The target was the catalytic domain of a resolvase/invertase-type recombinase from Gammaproteobacteria, possibly one domain of a longer protein. Recombinases of this family cut and rejoin DNA. The binder was a nanobody, a single antibody domain whose three variable loops (CDR1, CDR2 and CDR3) usually carry most of the contact. All structures here were modelled, and whether each change strengthened or weakened binding was likewise a computed prediction that no experiment had checked.

Target sequence: MKYKGYVSSREFGGMSIPVPAQNSCIREYVSQKNGTFILPNLESSFDNCFHQLFEALNVLHEGDMIVMYSLTMLPDGIKLETFIDKCKQKKIGLAFVLENISISKNFSKILDELESYKLSKLELNLDEWKLLVEQYY

Starting nanobody sequence: EVQLVESGGGLVQAGGSLRLSCAASGSILSRSAMGWYRQAPGKQRVVVASILRSGSTYYSNSVKGRFTISRDNAKNTVYLQMNSLKPEDTAVYYCWLLYLLRYMYWGQGTQVTVSS

Here is the predicted structure of the unmutated complex.
Amino acid sequence: MKYKGYVSSREFGGMSIPVPAQNSCIREYVSQKNGTFILPNLESSFDNCFHQLFEALNVLHEGDMIVMYSLTMLPDGIKLETFIDKCKQKKIGLAFVLENISISKNFSKILDELESYKLSKLELNLDEWKLLVEQYY
Amino acid sequence: EVQLVESGGGLVQAGGSLRLSCAASGSILSRSAMGWYRQAPGKQRVVVASILRSGSTYYSNSVKGRFTISRDNAKNTVYLQMNSLKPEDTAVYYCWLLYLLRYMYWGQGTQVTVSS
């Protein structure tokens, strides 16, 4: 089973994790699964760019996996839904080291986990969330 | 542009019931998580109940068993059924909606007052 790494220099989930640390974590995860690790290409630092994430789908085959540090590294909005649909179509799984989640079938679980994550952050930061969204829109 | 309009608030005696409604402009509920938060005078805002696009629900401990969140995607409306109301439930209740895991919307709130 091949695991294509995905790493990014941008913040995700309120975290700023150095690319070498992300790479070490995902390599160790794949080693513990006795998988074949495929080195990631570094994602663009431009906001909302997921070119390397989508490119990973082009180099993988049915039964292979994309592995990344956290589910919060995924895009949001239409890009997320497009990415999930392509994973379903190509039967490529997703693994998230921080959350200890590995999905090859029921991709709706990823959407539930992301919604739950966002809602837990909303509960902790409700006033900040409301203020930020009002200013941004 | 999405707008949320709450209704159903008011004055009710302890032990009574109210049903809050939140109507969203646009046909977006099938791709959204939704819910309610409340804020009593001088208190922090707290989340009351949430419903995920999958239908999974979450309730704060203070309302679990008394409040029920539901949605009607065809009417583009989310509901909060509040039973066995207590004076400590007195607050402004705000509907919120998280569309596509990215766009957060909320209403202007509706007052719920529970008298003893």

Residues were numbered sequentially along each chain as shown. The target site ran from Asp76 and Gly77, in a loop, across helical residues from Ile78 to Lys130. It mixed two characters. Ile78, Leu80, Leu111, Leu114, Leu119, Leu122 and Leu126 offered greasy surface, while Asp76, Glu81, Asp112, Glu115, Glu123 and Asp127 made much of the rest acidic. Lys118 and Lys130 were the positively charged exceptions.

In the starting model, the nanobody answered both characters. Arg31 in CDR1 and Arg53 in CDR2 formed salt bridges with target Glu81, and Arg53 formed another with Glu115. In CDR3, Trp96, Leu98, Leu100 and Leu101 lay against the helices, and Arg102 paired with Asp76. This sequence was the first parent sequence.

## Variant 1: L101D

The mutation replaced a CDR3 leucine with aspartate. Leu101 had nestled against target Leu114 and Glu115, and its backbone had hydrogen-bonded to Lys118. The variant was a much poorer predicted binder, so the parent sequence was kept. No reliable placement of Asp101 on the target emerged from the modelling. A likely reason was charge: aspartate took a negative group into a spot lined by a leucine and an already negative glutamate.

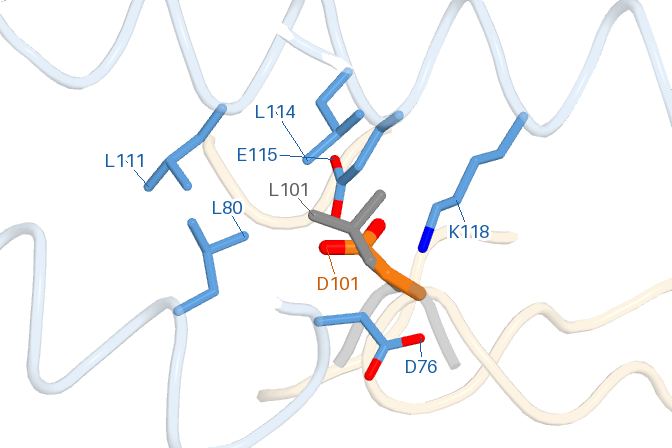
Close-up of L101D, with the old side chain in gray, the new one in orange and target residues, including Leu114, Glu115 and Lys118, in blue. The close-ups each come from a single predicted structure, whose polar contacts are dashed; some don't hold up in repeat predictions, and the text doesn't count them.

## Variant 2: R31K, R102K, M104Y

Three mutations were made together. In CDR1, Arg31 had formed a salt bridge with target Glu81. In CDR3, Arg102 had paired with Asp76 and rested on Asp76 and Gly77, while Met104 had touched Leu122, Trp129 and Val133. By the model, the combined variant was more likely to bind, and it became the parent sequence.

Lys31 held no lasting contact with the target. Lys102 preserved both the salt bridge and the packing of its predecessor, and Tyr104 kept only Leu122. On paper the interface had thinned, so the contacts did not explain the gain, and the three mutations could not be credited separately.

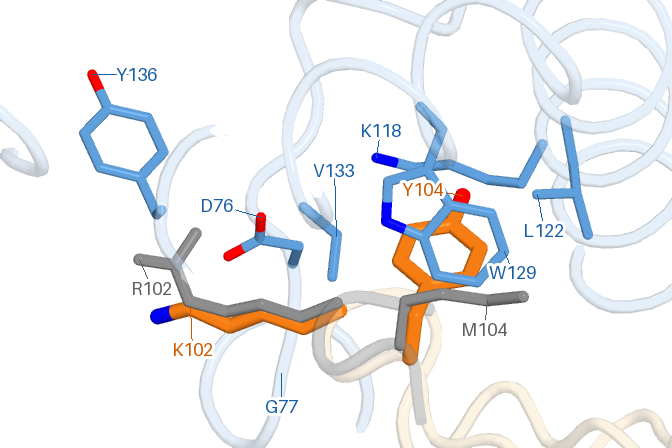
Close-up of R102K and M104Y, with target residues including Asp76, Gly77, Leu122, Trp129 and Val133.

## Variant 3: I28T

Position 28 lay in CDR1, where Ile28 had made no lasting contact with the target. The mutation exchanged this greasy side chain for a smaller, polar one. It was predicted to impair binding, and the parent sequence stayed in place. Thr28 made no lasting contact either, so the interface offered no explanation. An effect within the nanobody itself was possible, but the contacts could not show one.

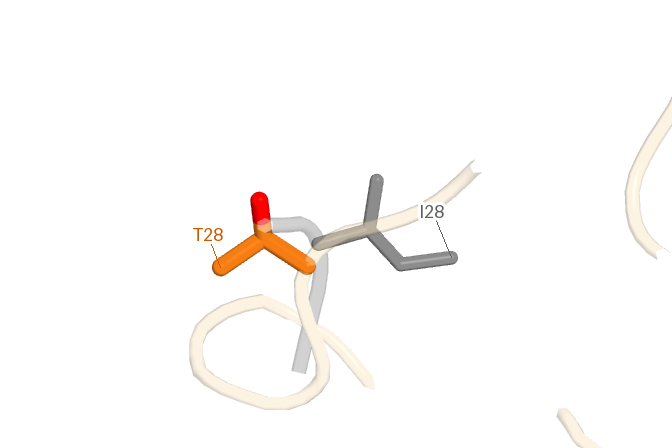
Close-up of I28T, where no target residue lay near enough to be drawn.

## Variant 4: L52Y

In CDR2, Leu52 had packed against target Asp112. The mutation put a larger, aromatic side chain with a hydroxyl group in its place. The predicted effect was negative, and the parent sequence did not change.

Tyr52 actually reached more of the target, touching Asp112, Glu115, Ser116 and Leu119, and nearby Ser56 gained a hydrogen bond to Asp112. In exchange, Arg53 lost its packing on Glu115 and Leu101 lost contact with Leu80. The larger ring may have gained its own contacts at the expense of its neighbors.

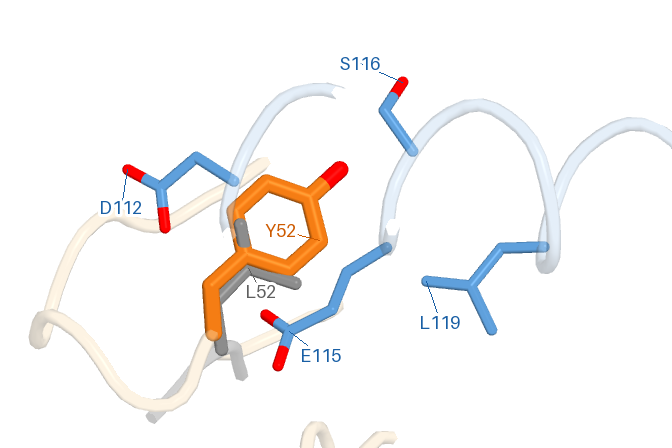
Close-up of L52Y, with target residues Asp112, Glu115, Ser116 and Leu119.

## Variant 5: L98F

Leu98, in CDR3, had packed on target Lys118. The mutation kept the position greasy but made it bulkier and aromatic. The result was a poorer predicted binder, and the parent sequence was retained. Phe98 still covered Lys118 and added Leu119, while Ala33 in CDR1 lost its contact with Glu115. As with L52Y, extra bulk may have bought local contact while disturbing the fit nearby.

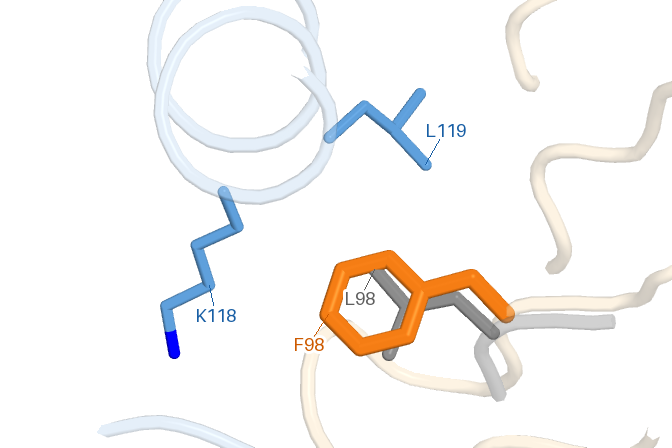
Close-up of L98F, with target residues Lys118 and Leu119.

## Variant 6: L98I

The same leucine, still resting on target Lys118 in the parent sequence, was next exchanged for isoleucine, a greasy side chain of the same size but different branching. This mutation was predicted to be neutral, and the parent sequence was not replaced.

Ile98 made only slight contact with Lys118 and Leu119. Leu52 gained packing on Glu115 and Leu119, whereas Tyr104 lost Leu122 and Arg45 came near the like-charged Lys130. The similar size and greasiness of the two side chains probably accounted for the small net effect.

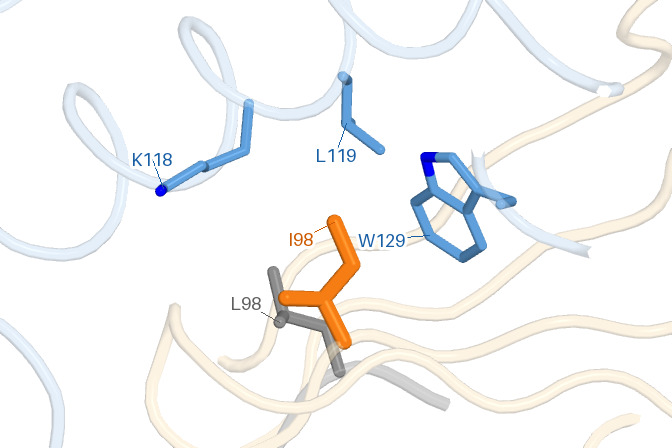
Close-up of L98I, with target residues Lys118, Leu119 and Trp129.

## Variant 7: S50V, R53L, L98F

This variant combined two CDR2 mutations with one in CDR3. Ser50 had only grazed target Leu119. Arg53 had done far more: it formed salt bridges with Glu81 and Glu115, packed on Leu111 and Glu115, and hydrogen-bonded to Glu115 through its backbone. Leu98 had packed on Lys118. The combination was predicted to be strongly deleterious, and the parent sequence stood.

None of the three new residues could be placed dependably against the target. L98F alone had already been unfavorable, but less severely, so the deeper loss appeared with S50V and R53L present. Leucine could not replace arginine's positive charge beside two glutamates, which was a plausible contributor, though R53L was never tested alone.

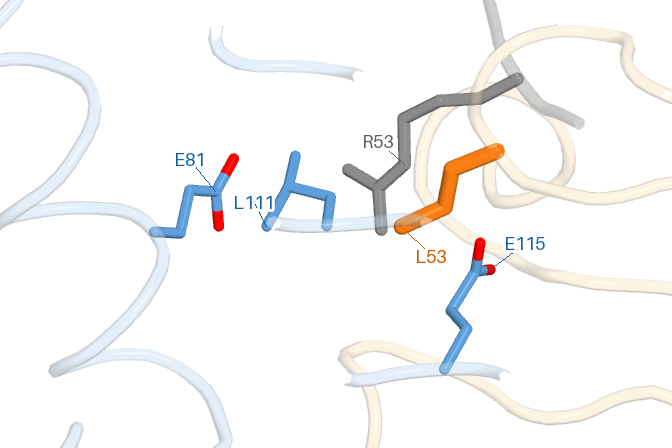
Close-up of R53L, with target residues Glu81, Leu111 and Glu115.

## Variant 8: Y58L

Tyr58, in CDR2, had made only light contact with target Ser116. The mutation removed its aromatic ring and hydroxyl group. No meaningful change in binding was predicted, and the parent sequence was carried on. Leu58 made no lasting contact with the target. Since the tyrosine had contributed so little contact in this parent sequence, there was probably little to lose.

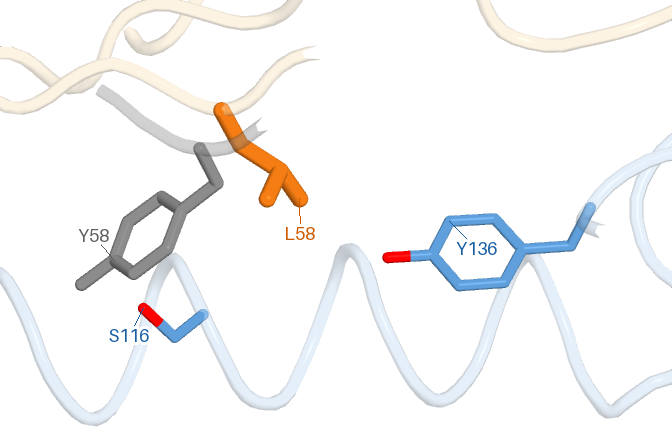
Close-up of Y58L, with target residues Ser116 and Tyr136.

## Variant 9: S56K

Ser56, also in CDR2, had brushed against target Asp112. The mutation introduced a longer, positively charged side chain. It was predicted to improve binding, and the variant became the new parent sequence.

Lys56 settled into no lasting contact of its own. Elsewhere, Tyr104 gained packing on Trp129 and Trp106 on Lys130, while Arg45 came near Lys130, a pairing of like charges. A positive charge facing a largely acidic surface may have helped without a fixed partner, although the contacts did not establish this.

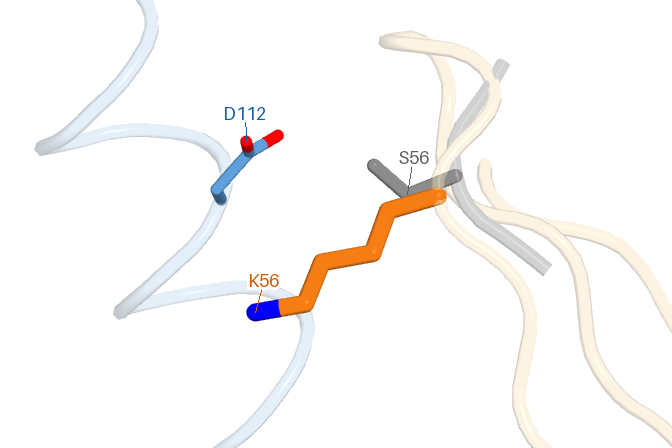
Close-up of S56K, with target residue Asp112.

## Variant 10: W96M

In CDR3, Trp96 had packed on target Leu119, Leu122 and Trp129. The mutation replaced the large aromatic side chain with a slimmer, flexible, still greasy one. The variant was a better predicted binder and became the parent sequence.

Met96 kept only Leu122, a residue that Trp106 now touched as well. Arg45 lost its packing on Leu126 and its salt bridge with Asp127, but also its unfavorable closeness to Lys130. Counting contacts would not have predicted this gain, and its cause remained open.

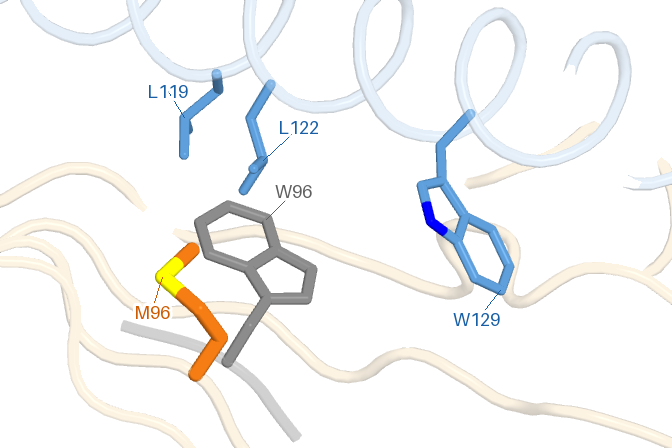
Close-up of W96M, with target residues Leu119, Leu122 and Trp129.

## Variant 11: L100H

Leu100, in CDR3, had packed on target Gly77, Ile78 and Glu81 and shared a backbone-to-backbone hydrogen bond with Gly77. The mutation put a polar ring there. By the model, the variant was far less likely to bind, and the parent sequence was kept.

His100 still touched Gly77 and Glu81 but lost Ile78 and the backbone hydrogen bond. Tyr58 lost a hydrogen bond to Ser116, and Lys102 lost Gly77. New packing by Leu101 on Leu80 and Leu111 did not make up for this. Histidine's polarity probably suited the contact with Ile78 less well than leucine's greasy side chain.

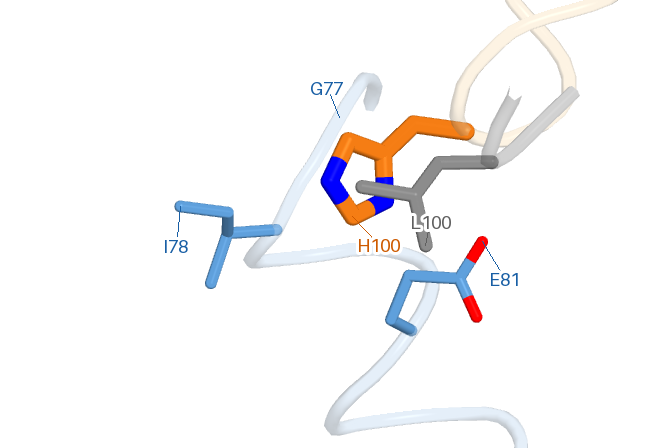
Close-up of L100H, with target residues Gly77, Ile78 and Glu81.

## Variant 12: Y58I, L100Y, L101V

Three mutations were again combined. In the current parent sequence, Tyr58 hydrogen-bonded to target Ser116. Leu100 held Gly77, Ile78 and Glu81, and Leu101 packed on Leu114 and Glu115 while its backbone hydrogen-bonded to Lys118. Together the mutations were predicted to be deleterious, and the parent sequence remained.

Ile58 only skimmed Ser116. Tyr100 preserved all of Leu100's listed contacts, including the backbone hydrogen bond. Val101 kept its backbone bond to Lys118 and packed on Leu80, Leu114 and Lys118, but not Glu115. Met96 and Leu98 gained Leu119, and the side chain of Tyr37 hydrogen-bonded to that residue's backbone. Loss of the Tyr58 hydrogen bond may have contributed, but the three mutations could not be separated.

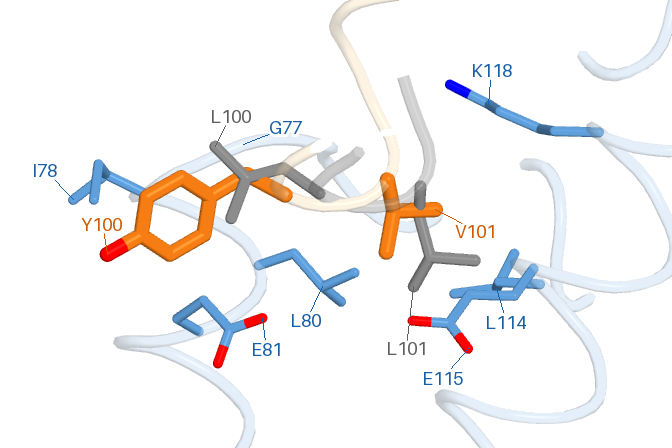
Close-up of L100Y and L101V, with target residues including Gly77, Ile78, Glu81, Leu114 and Lys118.

## Variant 13: K102N

Lys102, at the CDR3 edge of the interface, had packed on target Asp76 and Gly77. The mutation substituted a shorter, uncharged but polar side chain. It was predicted to impair binding, so the parent sequence was unchanged. Asn102 kept Asp76 but lost Gly77. The missing positive charge beside an aspartate was a likely part of the reason.

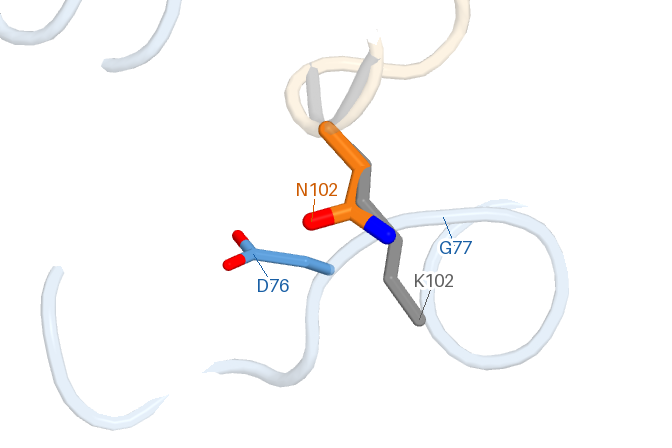
Close-up of K102N, with target residues Asp76 and Gly77.

## Variant 14: K31R

Lys31, in CDR1, had made slight contact with target Glu81. The mutation restored the arginine of the starting nanobody while leaving the other accumulated changes in place. The predicted effect was neutral, and the parent sequence continued. Arg31 regained a salt bridge with Glu81, yet this brought no predicted advantage. Both side chains were positively charged, which may explain why either was tolerated.

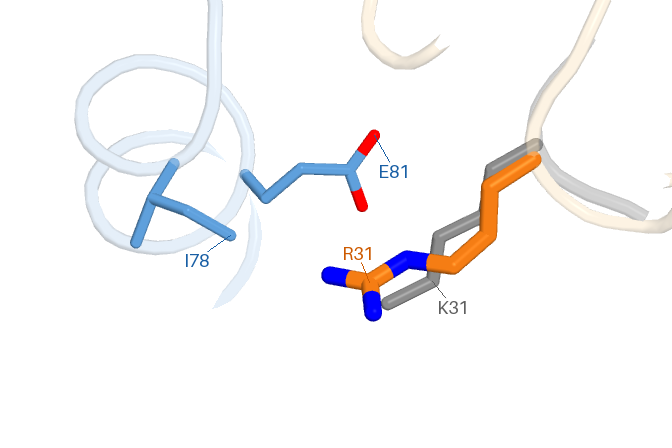
Close-up of K31R, with target residues Ile78 and Glu81.

## Variant 15: S32H

Ser32, also in CDR1, had just touched target Glu115. The mutation replaced a small side chain with a much larger ring. It was predicted to be severely deleterious, and the parent sequence was not displaced. His32 made no lasting contact, and Leu100 lost its packing on Glu81. These changes seemed too small to explain the whole drop, although the added bulk may have fitted poorly.

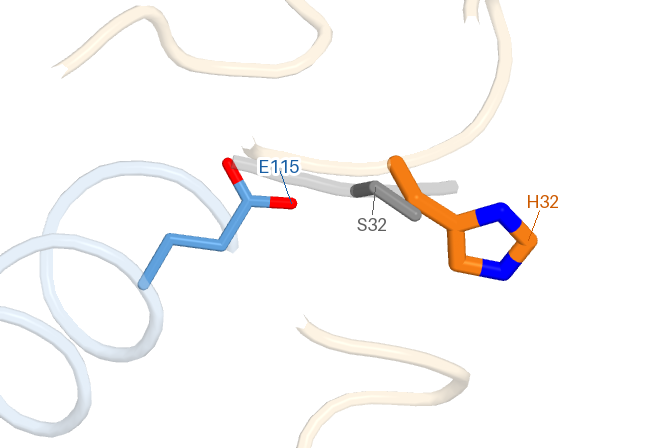
Close-up of S32H, with target residue Glu115.

## Final sequence

The best design was therefore the parent sequence established by W96M. It carried R31K, S56K, W96M, R102K and M104Y, and was a far better predicted binder than the starting nanobody. Its modelled interface deserved moderate confidence.

Final nanobody sequence: EVQLVESGGGLVQAGGSLRLSCAASGSILSKSAMGWYRQAPGKQRVVVASILRSGKTYYSNSVKGRFTISRDNAKNTVYLQMNSLKPEDTAVYYCMLLYLLKYYYWGQGTQVTVSS

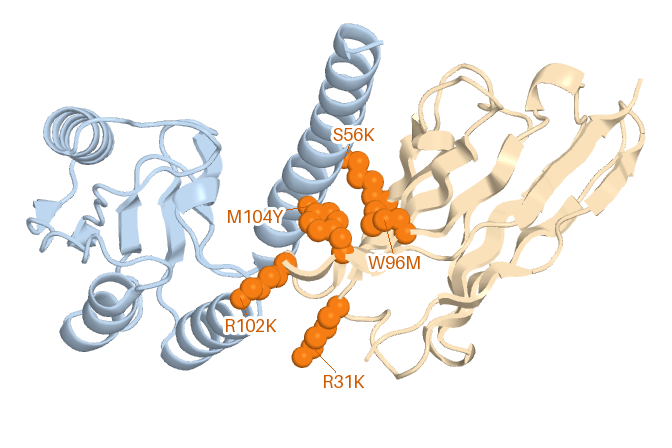
The whole final complex, with the target in pale blue, the nanobody in pale orange and the side chains that differ from the start as orange spheres.

## What this target wanted from a binder

The predictions favored a greasy CDR3 center flanked by positive charge. Leu100 sat against target Gly77, Ile78 and Glu81, and histidine there was strongly disfavored. Tyrosine kept the contacts but was tested only within an unfavorable combination. Leu101 served Leu114 and Glu115, with its backbone reaching Lys118. Aspartate was strongly disfavored there, while valine remained unresolved because it, too, was tested only in that combination.

Size mattered as well as greasiness. Position 98, over Lys118, accepted leucine or isoleucine but not the bulkier phenylalanine. Position 52, by Asp112, favored leucine over tyrosine, and position 96, by Leu122, favored methionine over tryptophan. More contacts did not reliably mean a better predicted binder.

Positive charge suited the acidic parts of the site. Lys102 near Asp76 was favored over asparagine, and Lys56 over serine. Lysine and arginine were equivalent at position 31, near Glu81. Arg53 bridged Glu81 and Glu115 and looked worth keeping, although its replacement was tested only alongside other mutations.

The model also favored leaving Ser32 small and Ile28 greasy, for reasons the contacts did not reveal. Tyr58 was less clear: leucine was neutral in an earlier parent sequence, before the hydrogen bond to Ser116 appeared, and isoleucine was never tested alone. Tyr104, against Leu122, arrived within a favorable combination, so its own contribution remained unknown. Above all, the predictions advised against negative charge at position 101, a polar ring at position 100 and added bulk at positions 32, 52 and 98.